Editing a nanobody against a bacterial toxin

The starting design is a nanobody modelled with all three CDR loops against a toxin from Alphaproteobacteria, on a surface formed by helices and a neighbouring strand. Every structure and binding outcome here is a computational prediction, and none comes from an assay.

Target sequence: MPAPEKQRYRLTPKALGDLEEIWRYSAETWSSDQADIYIDELSHLFETIAVSPDMARERTEFTPPVRIHPHRSHLIVYTMERDEVIILRLLGGAQNWQAILSALD

Starting nanobody: QVQLQESGGGLVQAGGSLRLSCAASERLSIRMVVGWFRQGPGKEREFAAAILWMLGLTYYADSVKGRFTISRDNDKNTVYLQMNSLKPDDTAVYYCAAQRVDDTGEIFDDKGYIYWGQGTQVTVSS

Computed backbone of the complex, before any changes:
């Protein structure tokens, strides 16, 4: 029998850029080791979201609708396409994230 | 400016295992993909496996799925390719390569990779 397929996720180019900025900021503020640890935490969170994508409600006030899951000082913004989770952005909680999400449609 | 150095190649009997290493000269960024390509005698270079460095997302050619496992060690700036159930057809020079994934990134095509190691020979005898 074939092995079960794992629930998958992918990141948009903008989400990869957001991660790079998070790493850079964390490394400058704390250390490279702490930045690596935090990125590893985010990686595991993405896997968790991929297994249970409905853990955050769909936010229809945005176009297109997104789901937003908070983690520490960041917001993981994602959507669903069939059986795949798409990580759209990773934004700071102190950023004007509502304006960012509304303007970048 | 990123330098890649492969190691771990050698001669092995069919059914055996080898582990290749690819050490990077400097810390790889989140957008870096490290891949393994191989070129057998009289064949074109082909994709084998790749890993998106900081997230650990992995990709495999159909010909190696279930037999090869790619992994990385952040502390050592090193990517590993564990090759199991080796066949004579796996005989090739194995190259480590790296690229920065952009908006149009192509993980499976060797033309997208900018940094290349010098290669390590793997020979699988019958």
């Amino acid at each position: 029998m074939p092995a079960p397929e794992k629930q998958r996720y992918r990141l948009t180019p903008k989400a990869l850029g957001d991660l790079e900025e998070i790493w850079r900021y964390s490394a400058e503020t704390w250390s490279s080791d702490q930045a690596d640890i935090y990125i590893d935490e985010l990686s595991h969170l993405f896997e968790t979201i991929a297994v249970s994508p409905d853990m955050a409600r769909e936010r229809t006030e945005f176009t297109p609708p997104v789901r937003i899951h908070p983690h520490r000082s960041h917001l993981i913004v994602y959507t669903m396409e069939r059986d795949e989770v798409i990580i759209l952005r990773l934004l700071g909680g102190a950023q004007n994230w509502q304006a960012i999400l509304s303007a970048l449609d | 400016q990123v330098q890649l150095q492969e190691s771990g190649g050698g001669l092995v009997q069919a059914g055996g295992s080898l582990r290749l290493s690819c050490a990077a000269s400097e810390r790889l960024s989140i957008r870096m993909v490290v891949g393994w390509f191989r070129q057998g005698p009289g064949k074109e270079r082909e994709f084998a496996a790749a890993i998106l460095w900081m997230l650990g997302l992995t990709y495999y050619a159909d010909s190696v799925k279930g037999r090869f496992t790619i992994s990385r060690d952040n502390d050592k700036n090193t990517v590993y390719l564990q090759m199991n159930s080796l066949k004579p057809d796996d005989t090739a020079v194995y190259y480590c390569a790296a690229q920065r994934v952009d908006d149009t990134g192509e993980i499976f095509d060797d033309k997208g990779y900018i940094y290349w190691g010098q290669g390590t020979q793997v020979t699988v005898s019958s």

Residues are numbered sequentially along each chain, not by an antibody scheme. In CDR1, R27 rests on the toxin's W23 and forms a salt bridge with its D36, while I30 sits among toxin L19, E20, W23 and I39. The nanobody's R31 lies against toxin L16 and pairs with toxin E20. In CDR2, M54 meets toxin D36, L55 nestles against toxin L11, L19, S43 and F46, and L57 touches toxin Y9. From CDR3, R100 also pairs with toxin E20, and D103 rests on toxin P13.

All edits are to the nanobody. Each mutant is made from, and compared with, the best design so far, which I call the working design.

First, S29G in CDR1 is examined. Predicted binding is enhanced by it. The serine only grazes toxin E20, and the glycine makes no lasting contact. Glycine may let the loop bend more comfortably, though the contacts don't explain the gain. The edit is kept.

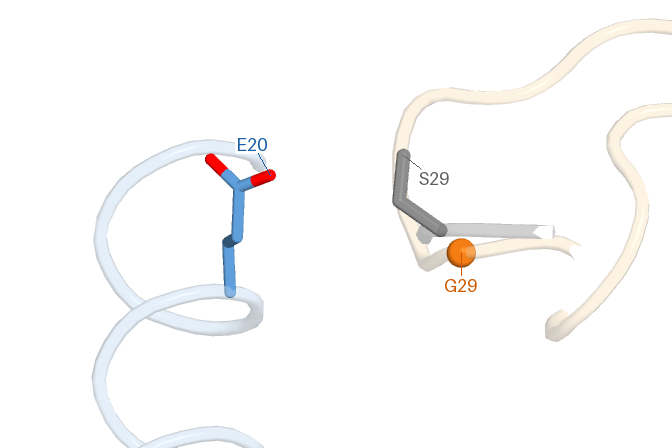
S29G beside toxin E20, with the old side chain in gray, the new in orange and toxin residues in blue. Dashes in these pictures mark polar contacts in a single prediction; the text counts only contacts that most of the models share.

I30V with T104E appears beneficial to modelled binding. The smaller valine still sits on toxin L19, E20 and W23 but lets go of I39. In CDR3, the glutamate reaches toxin R10, where threonine had no steady partner. An acid plausibly suits that positive neighbour, but either edit could be responsible. Both join the working design.

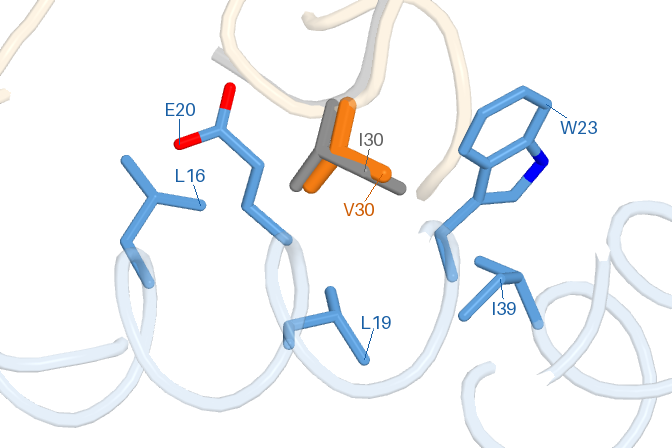
I30V among toxin L16, L19, E20, W23 and I39.

If I had to sum up the prediction for R31Y, it'd be much worse. Arginine lies along toxin L16 and E20 and pairs with the glutamate's charge. With tyrosine, the nanobody has no reliable placement, probably because a rigid, neutral ring cannot replace that salt bridge. R31 stays.

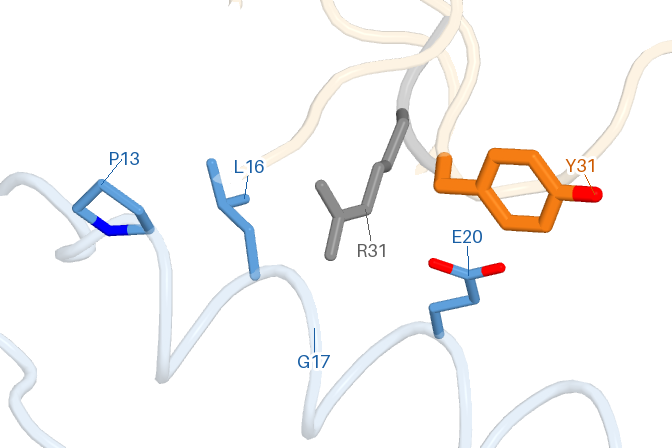
R31Y with toxin P13, L16, G17 and E20.

Here L57Y in CDR2 is examined. Predicted binding is greatly diminished. Tyrosine keeps leucine's contact with toxin Y9 and adds toxin P4, but the nanobody's L55 comes away from toxin F46. The larger ring may buy a peripheral contact at the cost of more valuable hydrophobic packing. The edit is dropped.

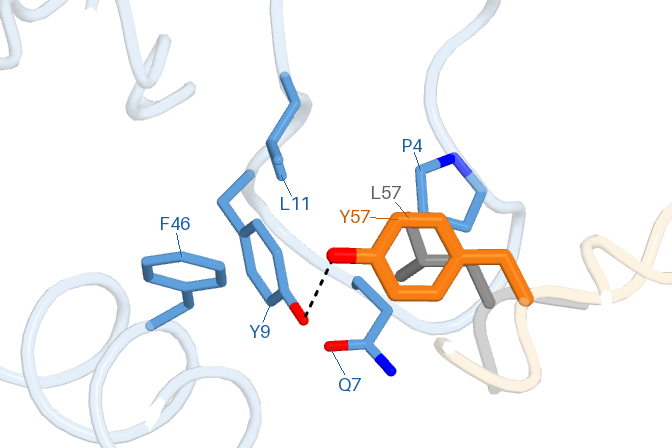
L57Y with toxin P4, Q7, Y9, L11 and F46.

T58V, R100H and V101G together appear highly detrimental to computed binding. V58 gains a backbone hydrogen bond to toxin Q7, and position 101 still just brushes toxin L16. Histidine, shorter than arginine and mostly uncharged, loses the salt bridge to toxin E20. That is the likeliest cause, though it isn't isolated. None is kept.

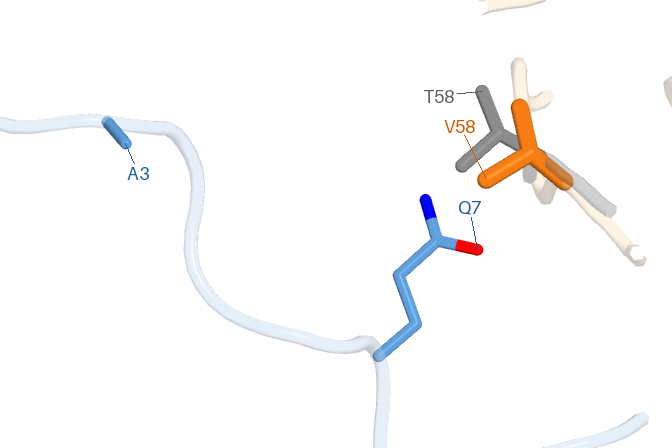
T58V near toxin A3 and Q7.

My summary of R31S, R100L and V101Y would be much worse predicted binding. The mutant finds no convincing way to sit on the toxin. Both arginines that paired with toxin E20 are gone, which probably matters more than the added bulk at position 101, previously just skimming toxin L16. The working design stands.

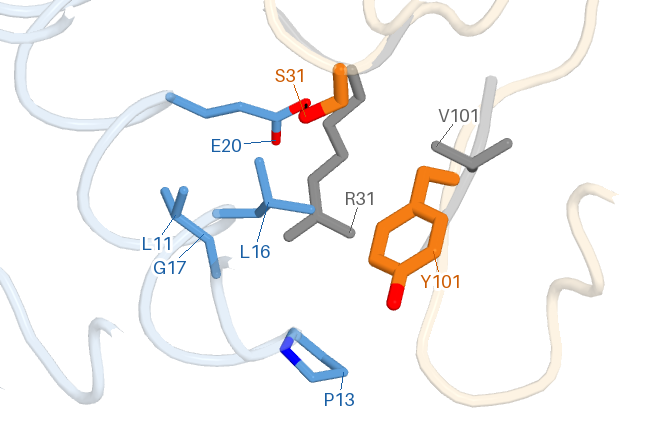
R31S and V101Y with toxin L11, P13, L16, G17 and E20.

Next, R27L, R31Y and M54S are examined. Modelled binding is sharply diminished. The original arginines formed salt bridges with toxin D36 and E20, and the methionine lay on toxin D36 and I39. The mutant cannot be placed reliably. Since R31Y does as much alone, this says little about the other two edits. All are discarded.

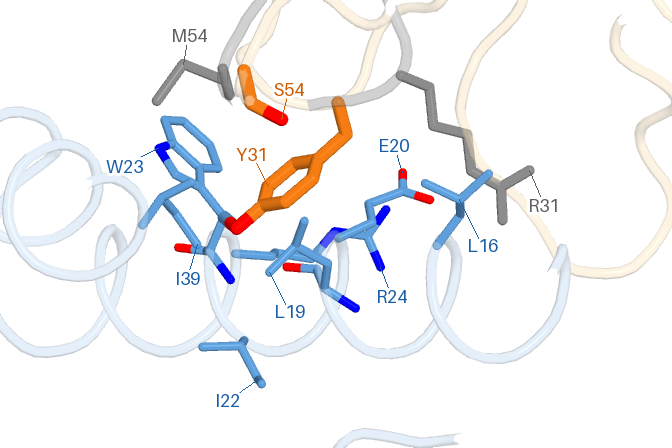
R31Y and M54S with toxin L16, L19, E20, I22, W23, R24 and I39.

R31G with Q99G appears very detrimental to predicted binding. Glycine at 31 gives up the packing on toxin L16 and the salt bridge to toxin E20, while position 99 in CDR3 has no stable contact either way. Suspicion again falls on losing R31, although a looser CDR3 could contribute. Neither is kept.

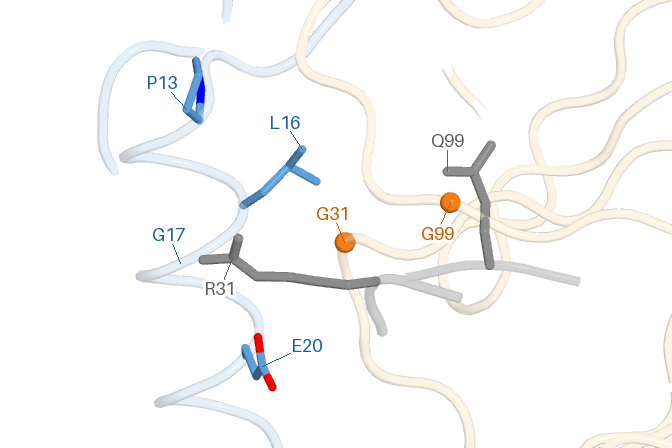
R31G and Q99G with toxin P13, L16, G17 and E20.

If I had to sum up the prediction for V33A, V101I and G105D in a word, it'd be better. Positions 33 and 105 stay off the toxin, and isoleucine grazes toxin L16 as valine did. The gains are nearby: D103 now rests on toxin P13, and E104 hydrogen bonds to the backbone of toxin L11. The edits may help position CDR3, and all three are carried forward.

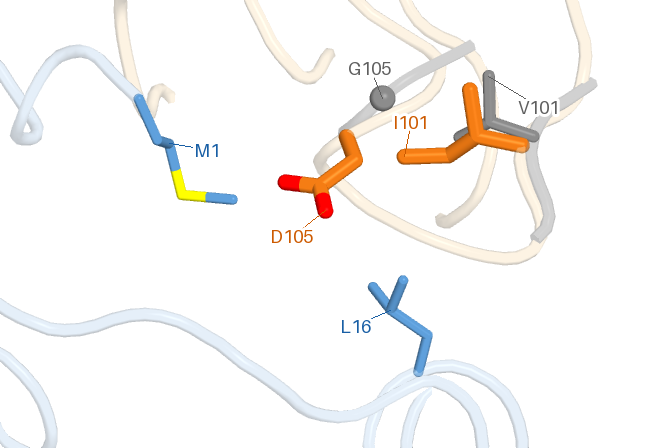
V101I and G105D with toxin M1 and L16.

Here M32R and D102S are examined. Computed binding is greatly diminished, and the mutant has no dependable placement. M32 in CDR1 had no steady partner on the toxin, and D102 in CDR3 only skimmed toxin P13 and L16, so direct contacts don't account for the loss. The pair is set aside.

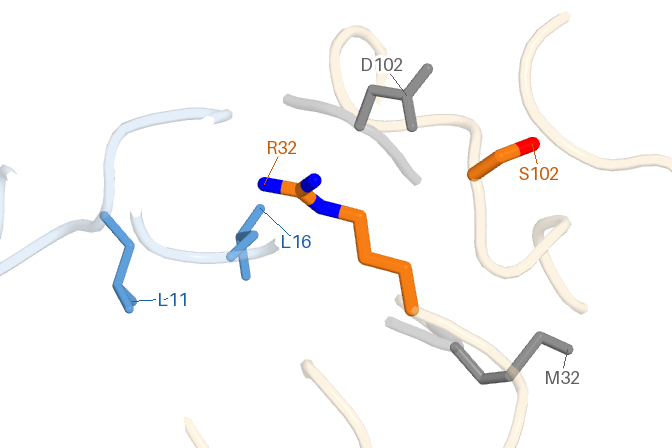
D102S and M32R with toxin L11 and L16, the mutant laid onto the earlier design's pose.

M32R, D110E and G112K appear detrimental to predicted binding. None of these positions engages the toxin before or after, and the decline comes even as R27 gains contact with toxin W23. This mutant shares M32R with the previous one, so a charge there may disturb how CDR1 packs. The working design is unchanged.

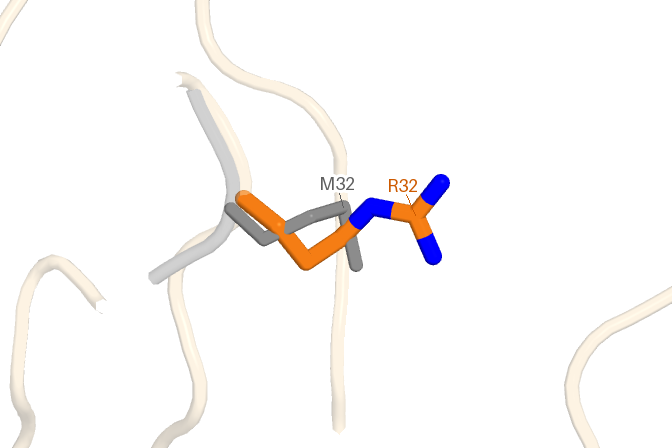
M32R, with no toxin residue close enough to draw.

In a word, the prediction for D102S alone is neutral. Serine brushes toxin P13 and L16 as aspartate did, and R31 slips off toxin L16 at no evident cost. That points to M32R, alone or in combination, as the trouble in the earlier pair. The edit is not adopted here.

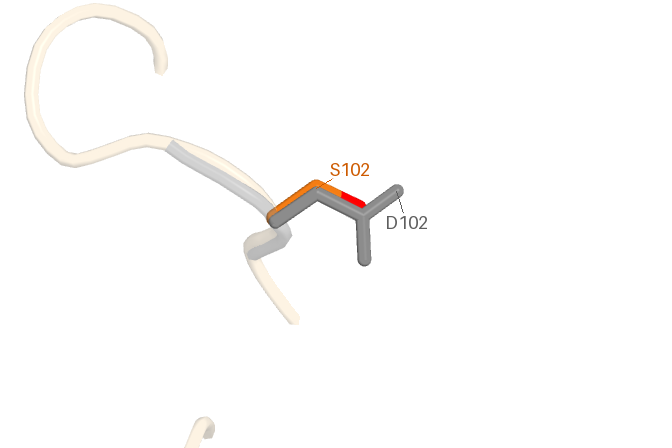
D102S, with no toxin residue within drawing range.

Now D103L, D105V and F108V are examined. Modelled binding is strongly diminished. Position 103 leaves toxin P13, and the unedited E104 loses its hold on toxin R10 and the L11 backbone. Positions 105 and 108 have no lasting contact in either form. Swapping acids for greasy residues while shrinking an aromatic may reshape CDR3. All three are dropped.

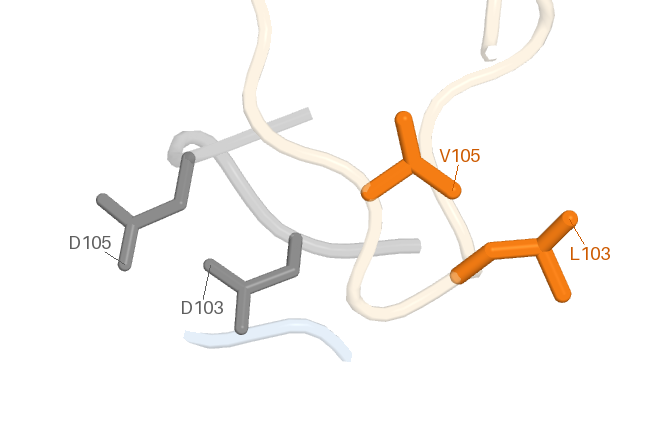
D103L and D105V, with the old nanobody laid onto the new pose and no toxin residue close enough to draw.

G112K alone appears inconsequential for predicted binding. Neither glycine nor lysine engages the toxin from this end of CDR3, which leaves M32R or D110E as the likelier culprit in their shared mutant. The working design keeps its glycine.

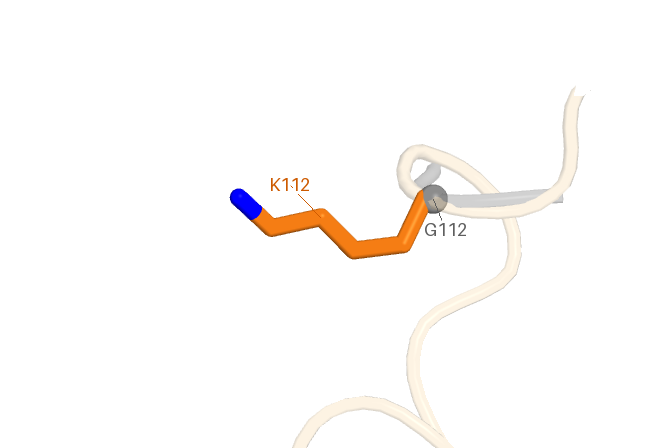
G112K, with no toxin residue near enough to show.

If I had to sum up V30Y, L55Y and T58Y, it'd be much worse in the model. V30 fitted against toxin L19, E20 and W23, and L55 against toxin L11, L19, S43 and F46, while T58 had no steady contact. The mutant has no trustworthy placement. Large rings converging on toxin L19 may overcrowd this patch, though no single edit can be blamed. None is kept.

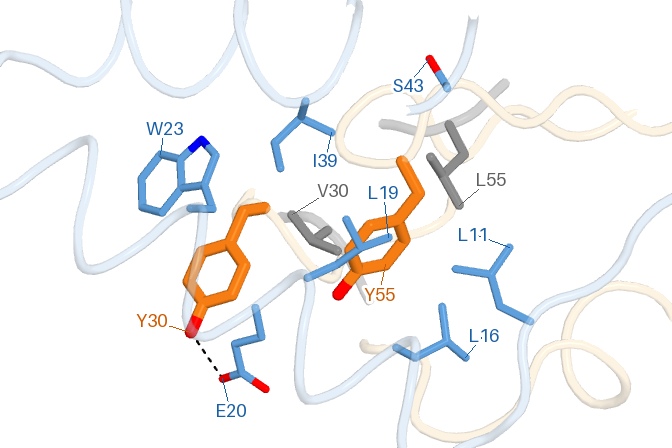
L55Y and V30Y with toxin L11, L16, L19, E20, W23, I39 and S43.

Here W53F, D102S and I107V are examined. Predicted binding is enhanced. Position 53 in CDR2 and position 107 in CDR3 stay off the toxin, and 102 still grazes toxin P13 and L16, but V30 now reaches toxin I39. Smaller supporting side chains may let the loops settle closer. D102S was neutral alone, so the gain probably involves the other edits. All three join the working design.

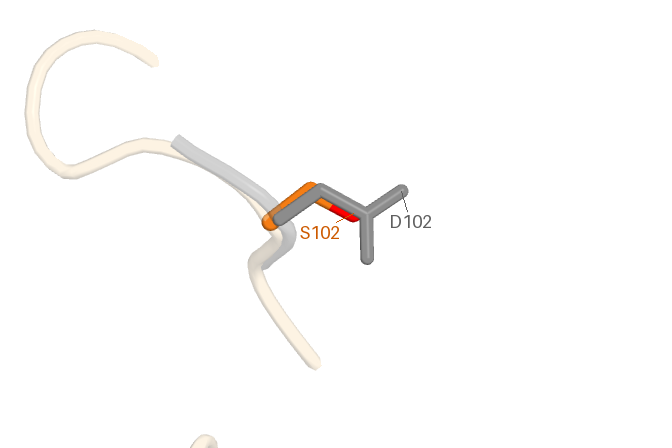
D102S, with no toxin residue close enough to appear.

M54I appears detrimental to computed binding. Methionine lay across toxin D36 and I39, whereas isoleucine sits on toxin L19. Although L55 picks up toxin I39, V30 loses toxin L19 and E20, and R27 loses its salt bridge to toxin D36. The branched side chain seems to intrude where CDR1 was sitting. M54 stays.

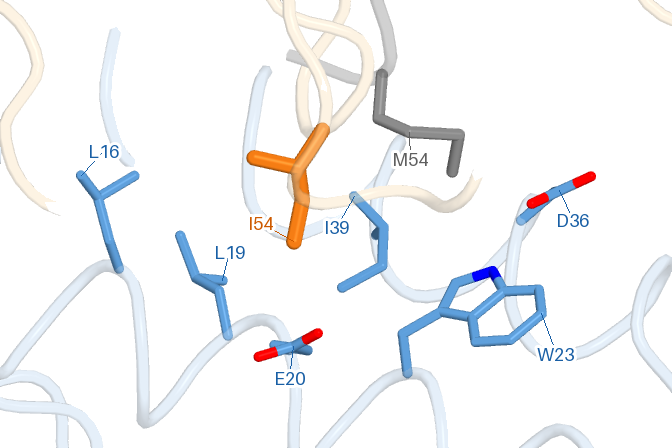
M54I with toxin L16, L19, E20, W23, D36 and I39.

My verdict on L55Y, T58N and D103T is much worse predicted binding. In the working design, L55 fills the patch around toxin L11 and F46, T58 makes a backbone hydrogen bond to toxin Q7, and D103 rests on toxin P13. The mutant cannot be placed with confidence. Both mutants carrying L55Y fare this way, suggesting that tyrosine is too bulky there, though it is never tried alone. The edits are discarded.

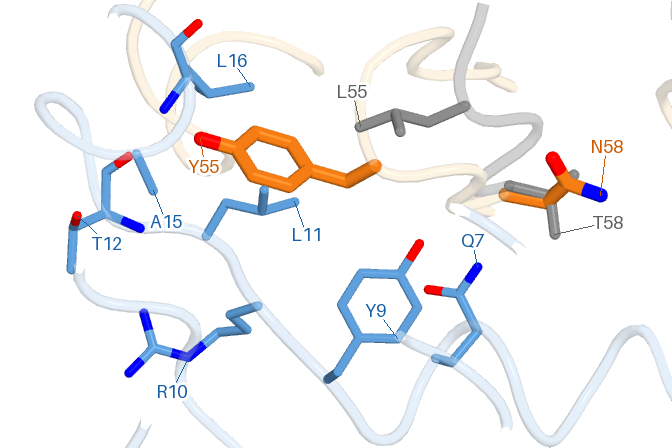
L55Y and T58N with toxin Q7, Y9, R10, L11, T12, A15 and L16, the mutant laid onto the earlier design's pose.

The best design overall carries S29G, I30V, V33A, W53F, V101I, D102S, T104E, G105D and I107V. It is predicted to bind far better than the start, with a confidently modelled interface.

Final nanobody: QVQLQESGGGLVQAGGSLRLSCAASERLGVRMAVGWFRQGPGKEREFAAAILFMLGLTYYADSVKGRFTISRDNDKNTVYLQMNSLKPDDTAVYYCAAQRISDEDEVFDDKGYIYWGQGTQVTVSS

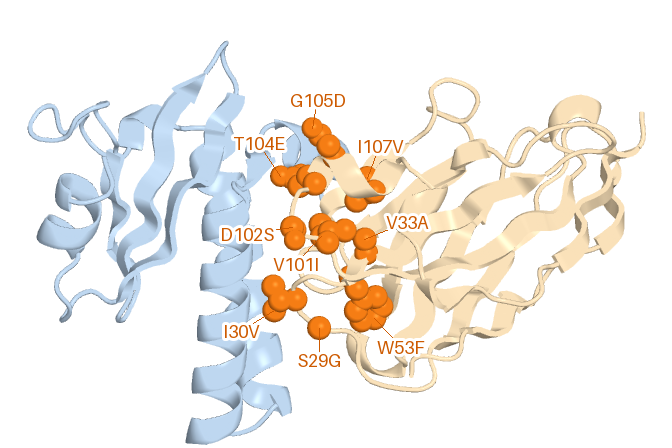
The whole final complex, with the toxin in pale blue, the nanobody in pale orange and side chains that differ from the start as orange spheres.

Against this toxin, the predictions favor positive charges facing the acidic helices: R31 and R100 on toxin E20, and R27 on toxin D33 and D36. The evidence is strongest for R31. The hydrophobic surface suits modest, nonaromatic side chains: valine at 30 against toxin L19, W23 and I39, flexible methionine at 54, leucine at 55 against toxin L11, L19 and F46, and leucine at 57 on toxin Y9. Around the toxin's strand, the favored design holds toxin Q7 with T58, toxin P13 with D103, and toxin R10 and the L11 backbone with E104.

The predictions argue against removing the arginines at toxin E20, putting tyrosine at nanobody position 57 or isoleucine at 54. Less directly, they also disfavor tyrosine at 55, arginine at 32 and greasy replacements for CDR3's acids. They favor preserving that central arrangement and making modest changes to the loop residues that support it.